Designing a minibinder against TsaE

The target was the tRNA threonylcarbamoyladenosine biosynthesis protein TsaE from Halanaerobium.

Target sequence: MTREELKFISSSAEQSIEFAKKIAAYLDPPSLILLKGELGSGKTLMAQGIASALGYEDEVTSPTFNLVQEYRAAQEIIHMDLYRLDKSEELIEIGFEDYLNRDAVILIEWPEIALSLIPADFIFIEIIKKTNDKREIIISGEGKKAERLVERLFKNVNSRD

Starting binder sequence: MSPETRRVFGEVALKLGRKGYSRLAVKFSLLMRAKKKEVFERLKKEVLEEVRNASDPEYIKLINEKVFTKEEVEELLEKVEWAAEQVEKEL

In silico complex, binder last:
Amino acid sequence: MTREELKFISSSAEQSIEFAKKIAAYLDPPSLILLKGELGSGKTLMAQGIASALGYEDEVTSPTFNLVQEYRAAQEIIHMDLYRLDKSEELIEIGFEDYLNRDAVILIEWPEIALSLIPADFIFIEIIKKTNDKREIIISGEGKKAERLVERLFKNVNSRD
Amino acid sequence: MSPETRRVFGEVALKLGRKGYSRLAVKFSLLMRAKKKEVFERLKKEVLEEVRNASDPEYIKLINEKVFTKEEVEELLEKVEWAAEQVEKEL
């Protein structure tokens, strides 16, 4: 592995959405994408950009209270928010592992509680608020698909200076 | 991975994530999945060092304003070392 992570500075919601669409273009479904950031950092905006690029044209909102939302497009999309869970056993109770077996792009907000249950094949996106509208978006991951995505995205971003 | 190891793994990852140490939580998950001794030893060293620094507000101020108490760091270190030992047995 030659590239472990990519950092991108976004200055607007539009830039974050465009970056999310670039990420989606390099996905190799089925894919697992872990989204982390504080409230208001743009996790759901990233989820919207990815879902839009995969053909889902409706509004994406975080499923904080209902935990799981499924979006039907040419590529099945499963969107989870695990913020309210306190124990990994709760993931088993909601059938989390059954969702992992779907031929889908799975987007998980607040993913750390699931780290003990997921395979070693995921993309990790962290969004750090800077000042005002600026965000630092950090992409990394585990496994061949993540390594390939990070490397291809790095070449795309850096070839434009 | 035993149910007990998975529970401790999940507990540590959640505690790290709740304090904003998401990248450390991911690094810890990579440690728990390590297959080669050289990778395991490197990740273990990095994770332990970062956890030890997690009660130092000066060091982490640039990334996250939340710190663990010294007692919480000691508890995390014990759990990380115990979990890493379970992984080491399988190398």

All structures and binding outcomes described here were computed predictions rather than measurements.

1. What R to S at position 18 produced was weaker predicted binding than the starting design, which remained the running best. In the binder's first helix, R18 had formed a salt bridge with target D86 and hydrogen bonds to the backbone of target Y83 and L85. The mutant could not be placed reliably on the target. Serine, short and uncharged, probably could not hold that target loop as arginine had.

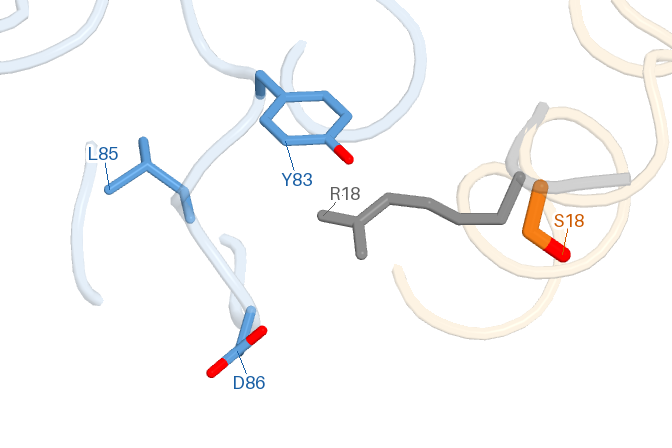
R to S at binder position 18, with the old side chain in gray, the new one in orange, and target Y83, L85 and D86 in blue. Throughout, dashed lines are the polar contacts of just the one model drawn; the text counts only contacts that most of the models share.

2. When it came to S to K at position 22, modelled binding got worse, and the edit was dropped. S22, in the binder's second helix, had hydrogen-bonded to target K36 and E112 and rested against target F124. No dependable complex emerged with lysine, which may have been too long for the site and would have brought a positive charge near target K36.

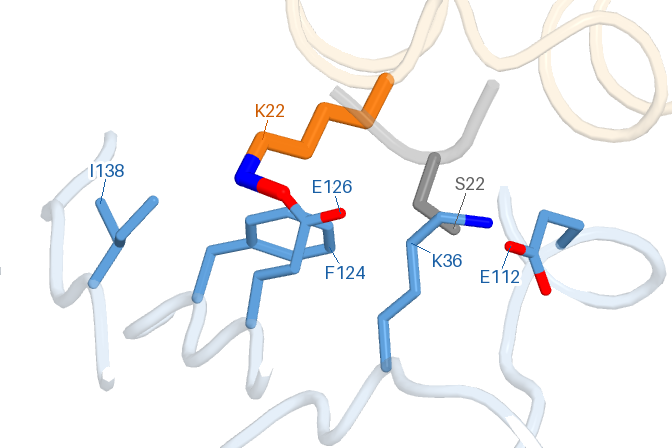
S to K at binder position 22, with target K36, E112, F124, E126 and I138.

3. Where A to Y at position 13 and G to R at position 20 were made together, predicted affinity slipped, and neither was kept. The binder's first-helix A13 had nestled against target E112 and L115, while its loop residue G20 only grazed target E126. The mutant's placement was uncertain. Tyrosine may have crowded the interface, or losing glycine may have strained the loop; the pairing left both possibilities open.

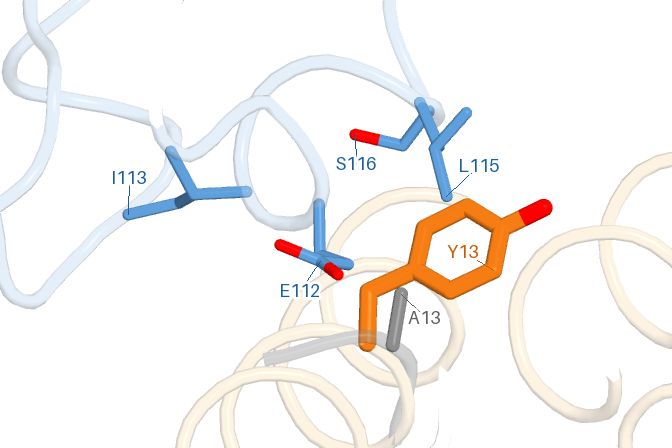
A to Y at binder position 13, overlaid on the earlier pose, with target E112, I113, L115 and S116.

4. Versus the running best, the mutant with V to I at position 26 was predicted to bind far better. In the binder's second helix, valine had lain against the target's strand residues F122 and F124. Isoleucine kept both and also reached target L115, so its extra carbon probably filled this hydrophobic patch more completely. The mutant became the running best.

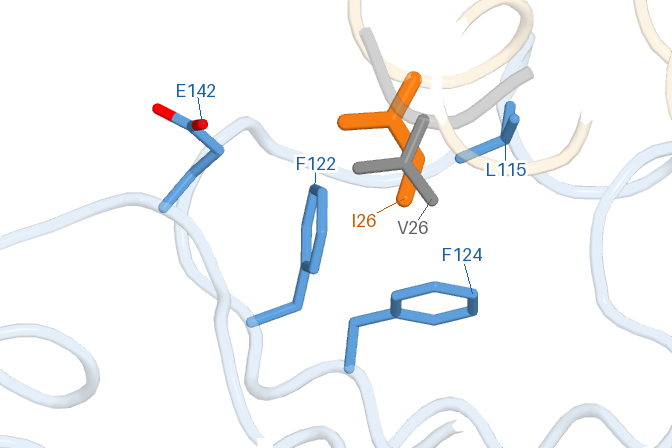
V to I at binder position 26, with target L115, F122, F124 and E142.

5. I to P at position 63 rendered the binder far less potent in the prediction, and the running best stood. I63 lay in a binder loop and had no consistent contact with the target, and the mutant gave no trustworthy complex, so contacts did not explain the result. Proline restricts the backbone and may have altered the loop unfavorably in this particular sequence.

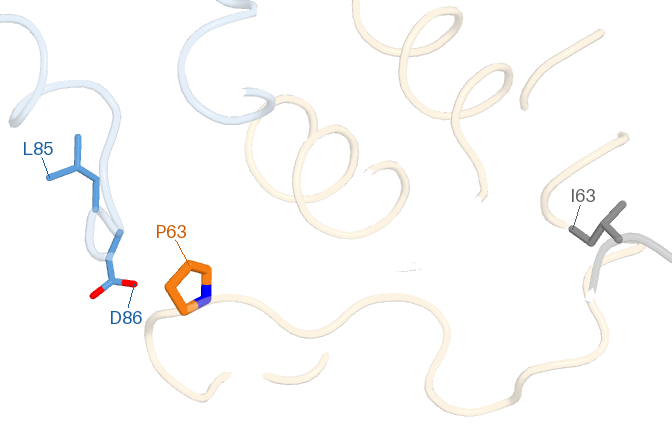
I to P at binder position 63, overlaid on the earlier pose, with target L85 and D86.

6. What R to M at position 33 produced was far weaker predicted binding, so arginine stayed. From the binder's second helix, R33 had donated hydrogen bonds to the backbone of target L115 and I118. Methionine is also long but has neither a charge nor side-chain donors. Losing that polar tip was a plausible cause, although the mutant's own contacts could not be determined.

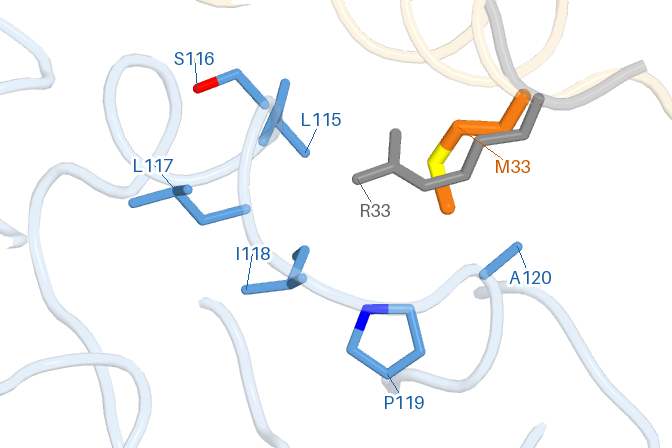
R to M at binder position 33, overlaid on the earlier pose, with target L115 through A120.

7. When it came to G to H at position 10, computed binding got much worse, and the edit was discarded. G10, in the binder's first helix, had only brushed target I113 and S116. A glycine with little contact can still mark a place where two surfaces leave little room. No convincing bound arrangement was found with histidine, perhaps because its ring did not fit.

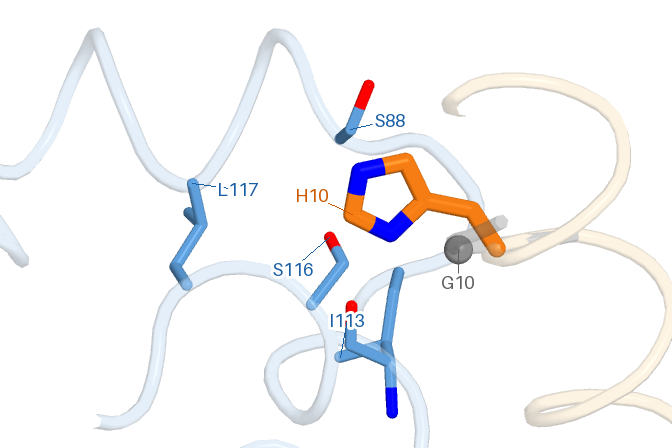
G to H at binder position 10, with target S88, I113, S116 and L117.

8. Where G to K at position 17 and L to K at position 30 were made, predicted affinity fell sharply, and both were set aside. The backbone of binder G17, in the first helix, had hydrogen-bonded to target K36, and binder L30, in the second, had leaned on target E142. Lysine at 17 could have crowded and repelled target K36, but with paired edits and no reliable structure, blame could not be assigned.

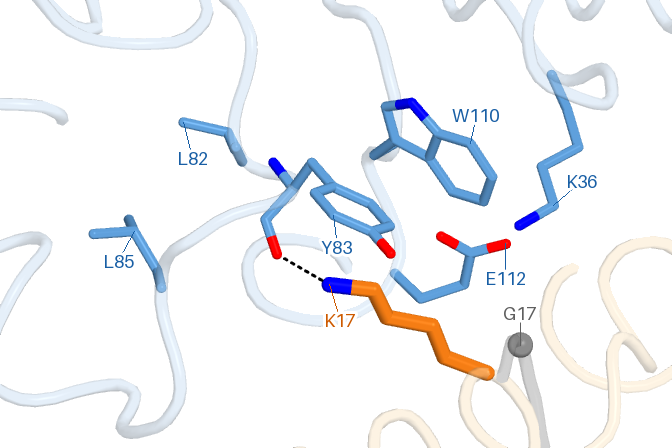
G to K at binder position 17, with target K36, Y83, L85, W110 and E112.

9. Versus the running best, the mutant with F to H at position 9 was expected to bind better, and it was carried forward. In the binder's first helix, phenylalanine had touched target L115 and S116, whereas histidine touched only S116. Hydrogen bonds also disappeared from binder R6 to the target S116 backbone, from binder R18 to the target Y83 backbone, and from binder S22 to target K36. These losses did not explain the gain, though a smaller, polar ring may have better suited a site beside a serine.

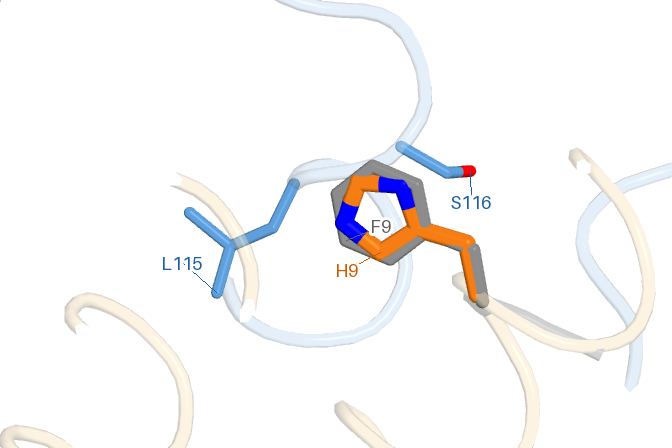
F to H at binder position 9, with target L115 and S116.

10. R to Y at position 18 with N to V at position 64 left the binder far less potent, as modelled, than the running best, and neither edit was retained. Binder R18 had still held target D86 and the L85 backbone, while N64, in a binder loop, skimmed target E38 and I127. The mutant had no well-defined binding mode. The loss echoed that with serine at 18, suggesting a need for arginine, but the valine could have contributed.

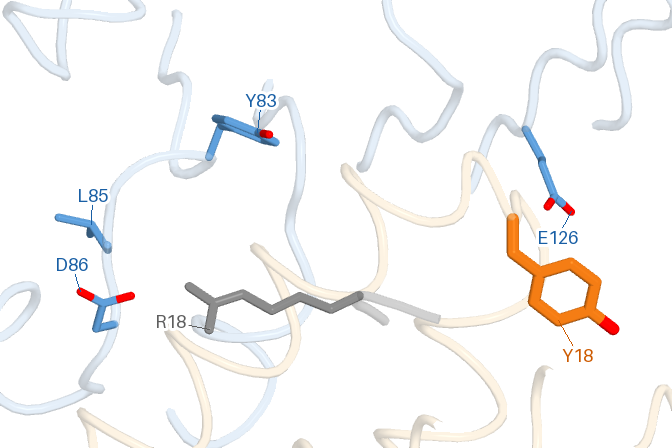
R to Y at binder position 18, overlaid on the earlier pose, with target Y83, L85, D86 and E126.

11. What L to R at position 30 and I to P at position 63 produced together was tighter predicted binding, and both joined the running best. Where leucine had merely touched target E142, binder R30 formed a salt bridge, despite lying near the like charge of target R3. Binder R33 traded its hydrogen bonds to the target backbone for its own salt bridge to E142. In the binder loop, P63 and L62 settled against target I128, which I63 had only grazed. Charge pairing and loop packing may both have helped. Since the same proline had fared badly alone, its effect apparently depended on the surrounding sequence.

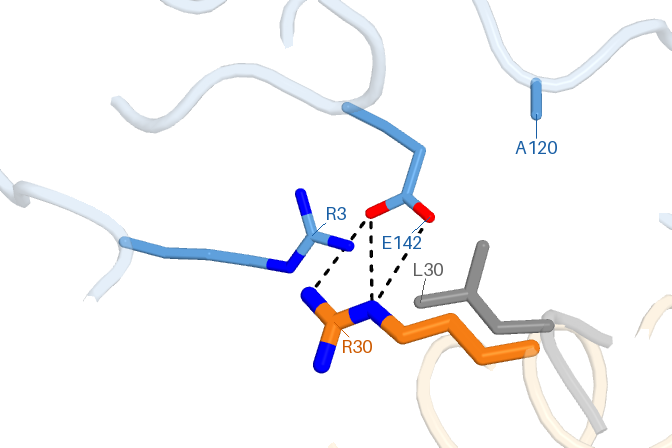
L to R at binder position 30, with target R3, A120 and E142.

12. When it came to S to Y at position 22 with I to W at position 26, modelled binding got far worse, and the pair was dropped. Binder S22 had hydrogen-bonded to target E112, and binder I26 had fitted against target L115, F122 and F124. The mutant could not be positioned with confidence. Large rings on successive helical turns probably overfilled this surface, though neither was tested alone.

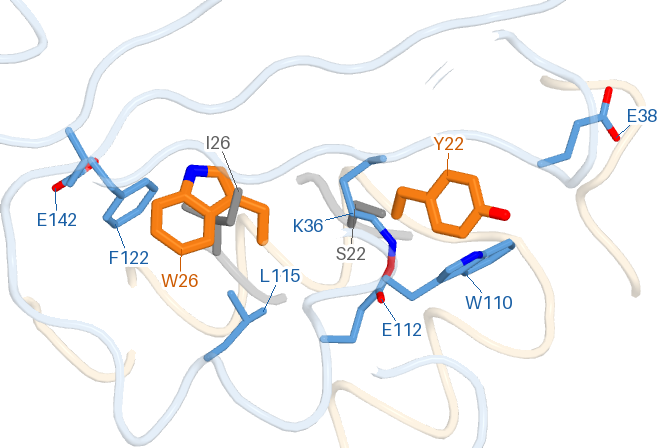
S to Y at binder position 22 and I to W at position 26, with target K36, W110, E112, L115 and F122.

13. Where G to S at position 17 was made, predicted affinity dropped steeply, so glycine stayed. Binder G17 had bonded to target K36 through its backbone, and serine made hydrogen bonds to both K36 and target E112. However, binder A13 and I26 both lost contact with target L115. Even this small side chain seemed to shift the binder, gaining polar contact at the expense of more valuable hydrophobic packing.

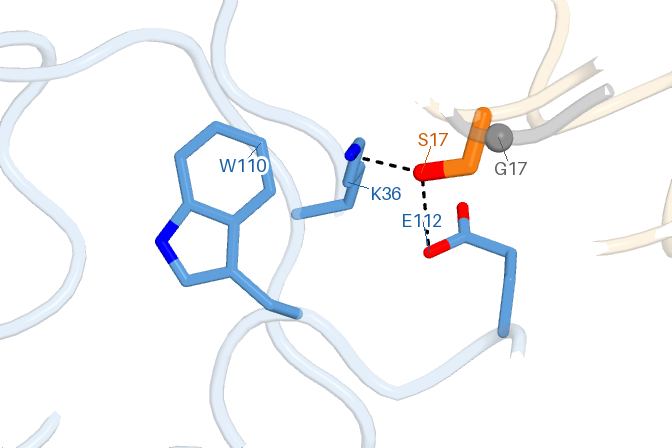
G to S at binder position 17, with target K36, W110 and E112.

14. Versus the running best, the mutant with R to W at position 23 and L to N at position 62 was predicted to bind about equally well, and it was not adopted. In the binder's second helix, R23 had formed salt bridges with target E5 and E126 and touched I138. Tryptophan instead lay across target F124, E126, I138 and S140, with a hydrogen bond to E126. The edit in the binder loop exchanged packing against target I128 for a hydrogen bond to target E126. Gains and losses may have roughly cancelled.

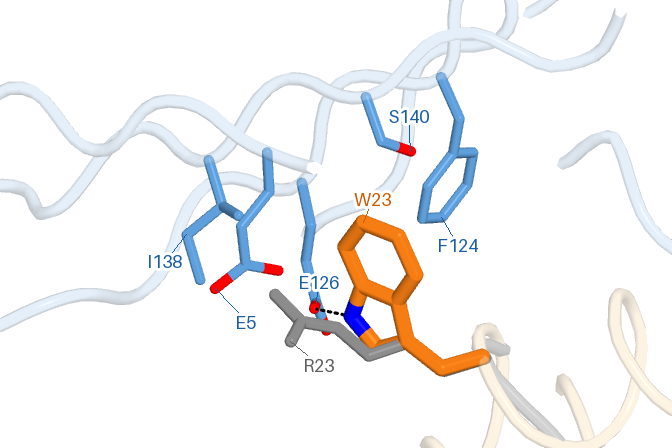
R to W at binder position 23, with target E5, F124, E126, I138 and S140.

15. H to L at position 9 rendered the binder far less potent in the prediction, and histidine was retained. Binder H9 had rested on target S116, while leucine yielded no credible complex. Histidine had outperformed phenylalanine, so this position perhaps preferred a flat ring, ideally polar, to a branched hydrophobic chain.

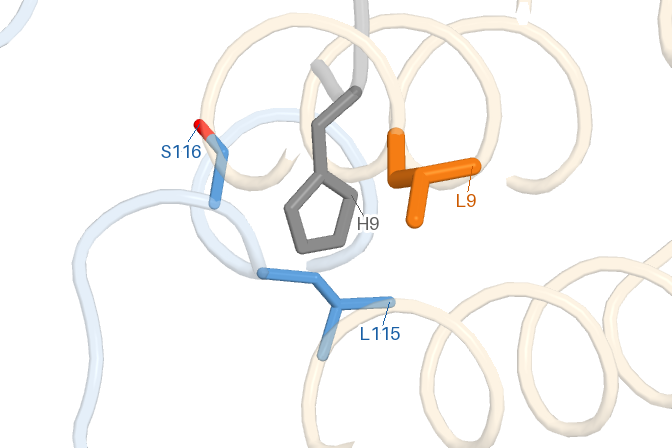
H to L at binder position 9, overlaid on the earlier pose, with target L115 and S116.

16. What R to A at position 7 produced was essentially unaltered predicted binding, and the running best stood. R7, in the binder's first helix, had formed a salt bridge with target E89, whereas alanine scarcely reached target S88 and E89. The bridge apparently added little, as often happens when water competes for charged groups.

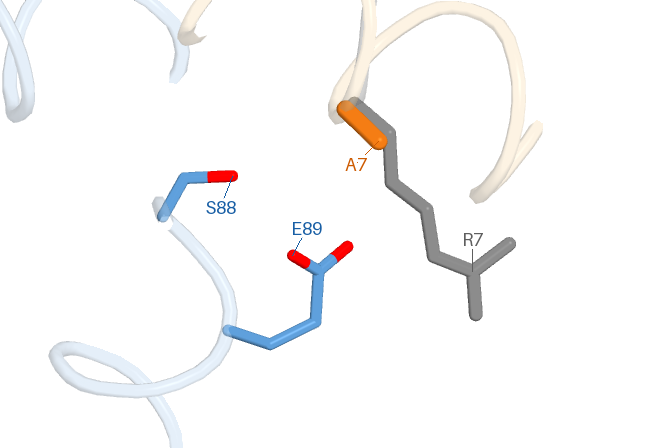
R to A at binder position 7, with target S88 and E89.

17. When it came to R to N at position 23 with A to Y at position 25, computed binding got far worse, and neither second-helix edit was kept. Binder N23 lost arginine's salt bridges and made no lasting contact. Binder Y25 hydrogen-bonded to target E112 and pressed against target L115 and F124, where alanine had made little contact. Meanwhile, binder S22 switched its hydrogen bond from target E112 to E126, binder A13 left target L115, and binder R18 released the target L85 backbone. Tyrosine may have displaced these contacts, but its effect could not be separated from the loss of R23.

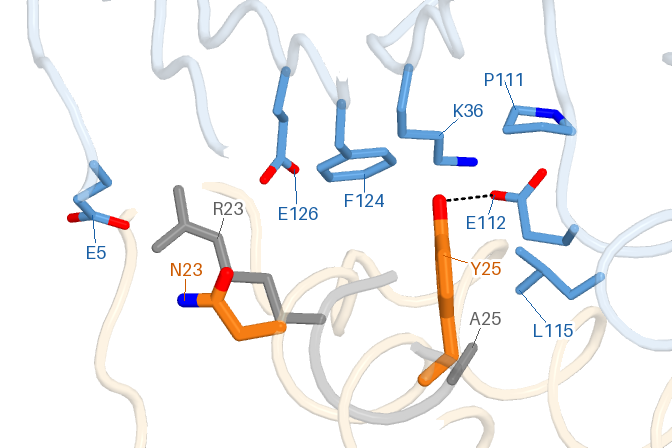
A to Y at binder position 25 and R to N at position 23, with target E5, E112, L115, F124 and E126.

The overall best was mutant 11, predicted to bind far better than the start and with a confidently modelled interface. It carried F to H at position 9, V to I at position 26, L to R at position 30 and I to P at position 63.

Final binder sequence: MSPETRRVHGEVALKLGRKGYSRLAIKFSRLMRAKKKEVFERLKKEVLEEVRNASDPEYIKLPNEKVFTKEEVEELLEKVEWAAEQVEKEL

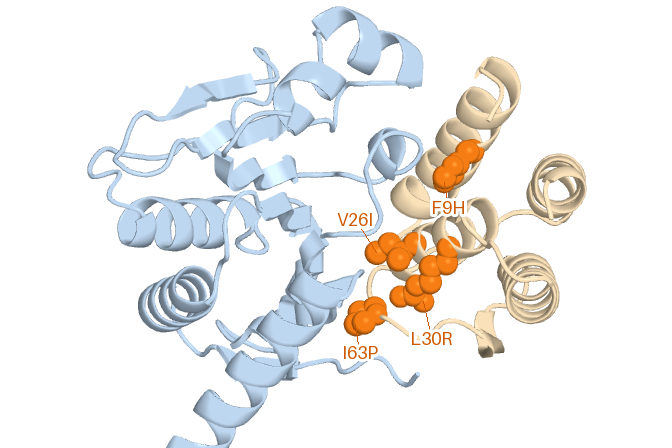
The whole final complex, with the target in pale blue, the binder in pale orange and the side chains that differ from the start as orange spheres.

The predictions favored a binder that covered target L115, F122 and F124 with a medium-sized hydrophobic side chain, best supplied by isoleucine at position 26. They favored small binder residues alongside it: glycine at 10 and 17, serine at 22 facing target E112 and, on the evidence of paired edits only, alanine at 13 and 25. Histidine was the preferred residue at binder position 9, beside target S116.

Around that center, the predictions favored arginine at binder position 18 for the target's D86 loop, and at 30 and 33 for target E142. R30 was favored in combination with P63, which lay with binder L62 against target I128. Binder position 7 tolerated alanine, and position 23 accepted tryptophan in place of arginine when paired with asparagine at 62. The changes to avoid were removing the binder's R18 or R33, placing leucine at 9, introducing P63 on its own, and adding bulk where the helices approached the target closely, even when that bulk offered a new hydrogen bond.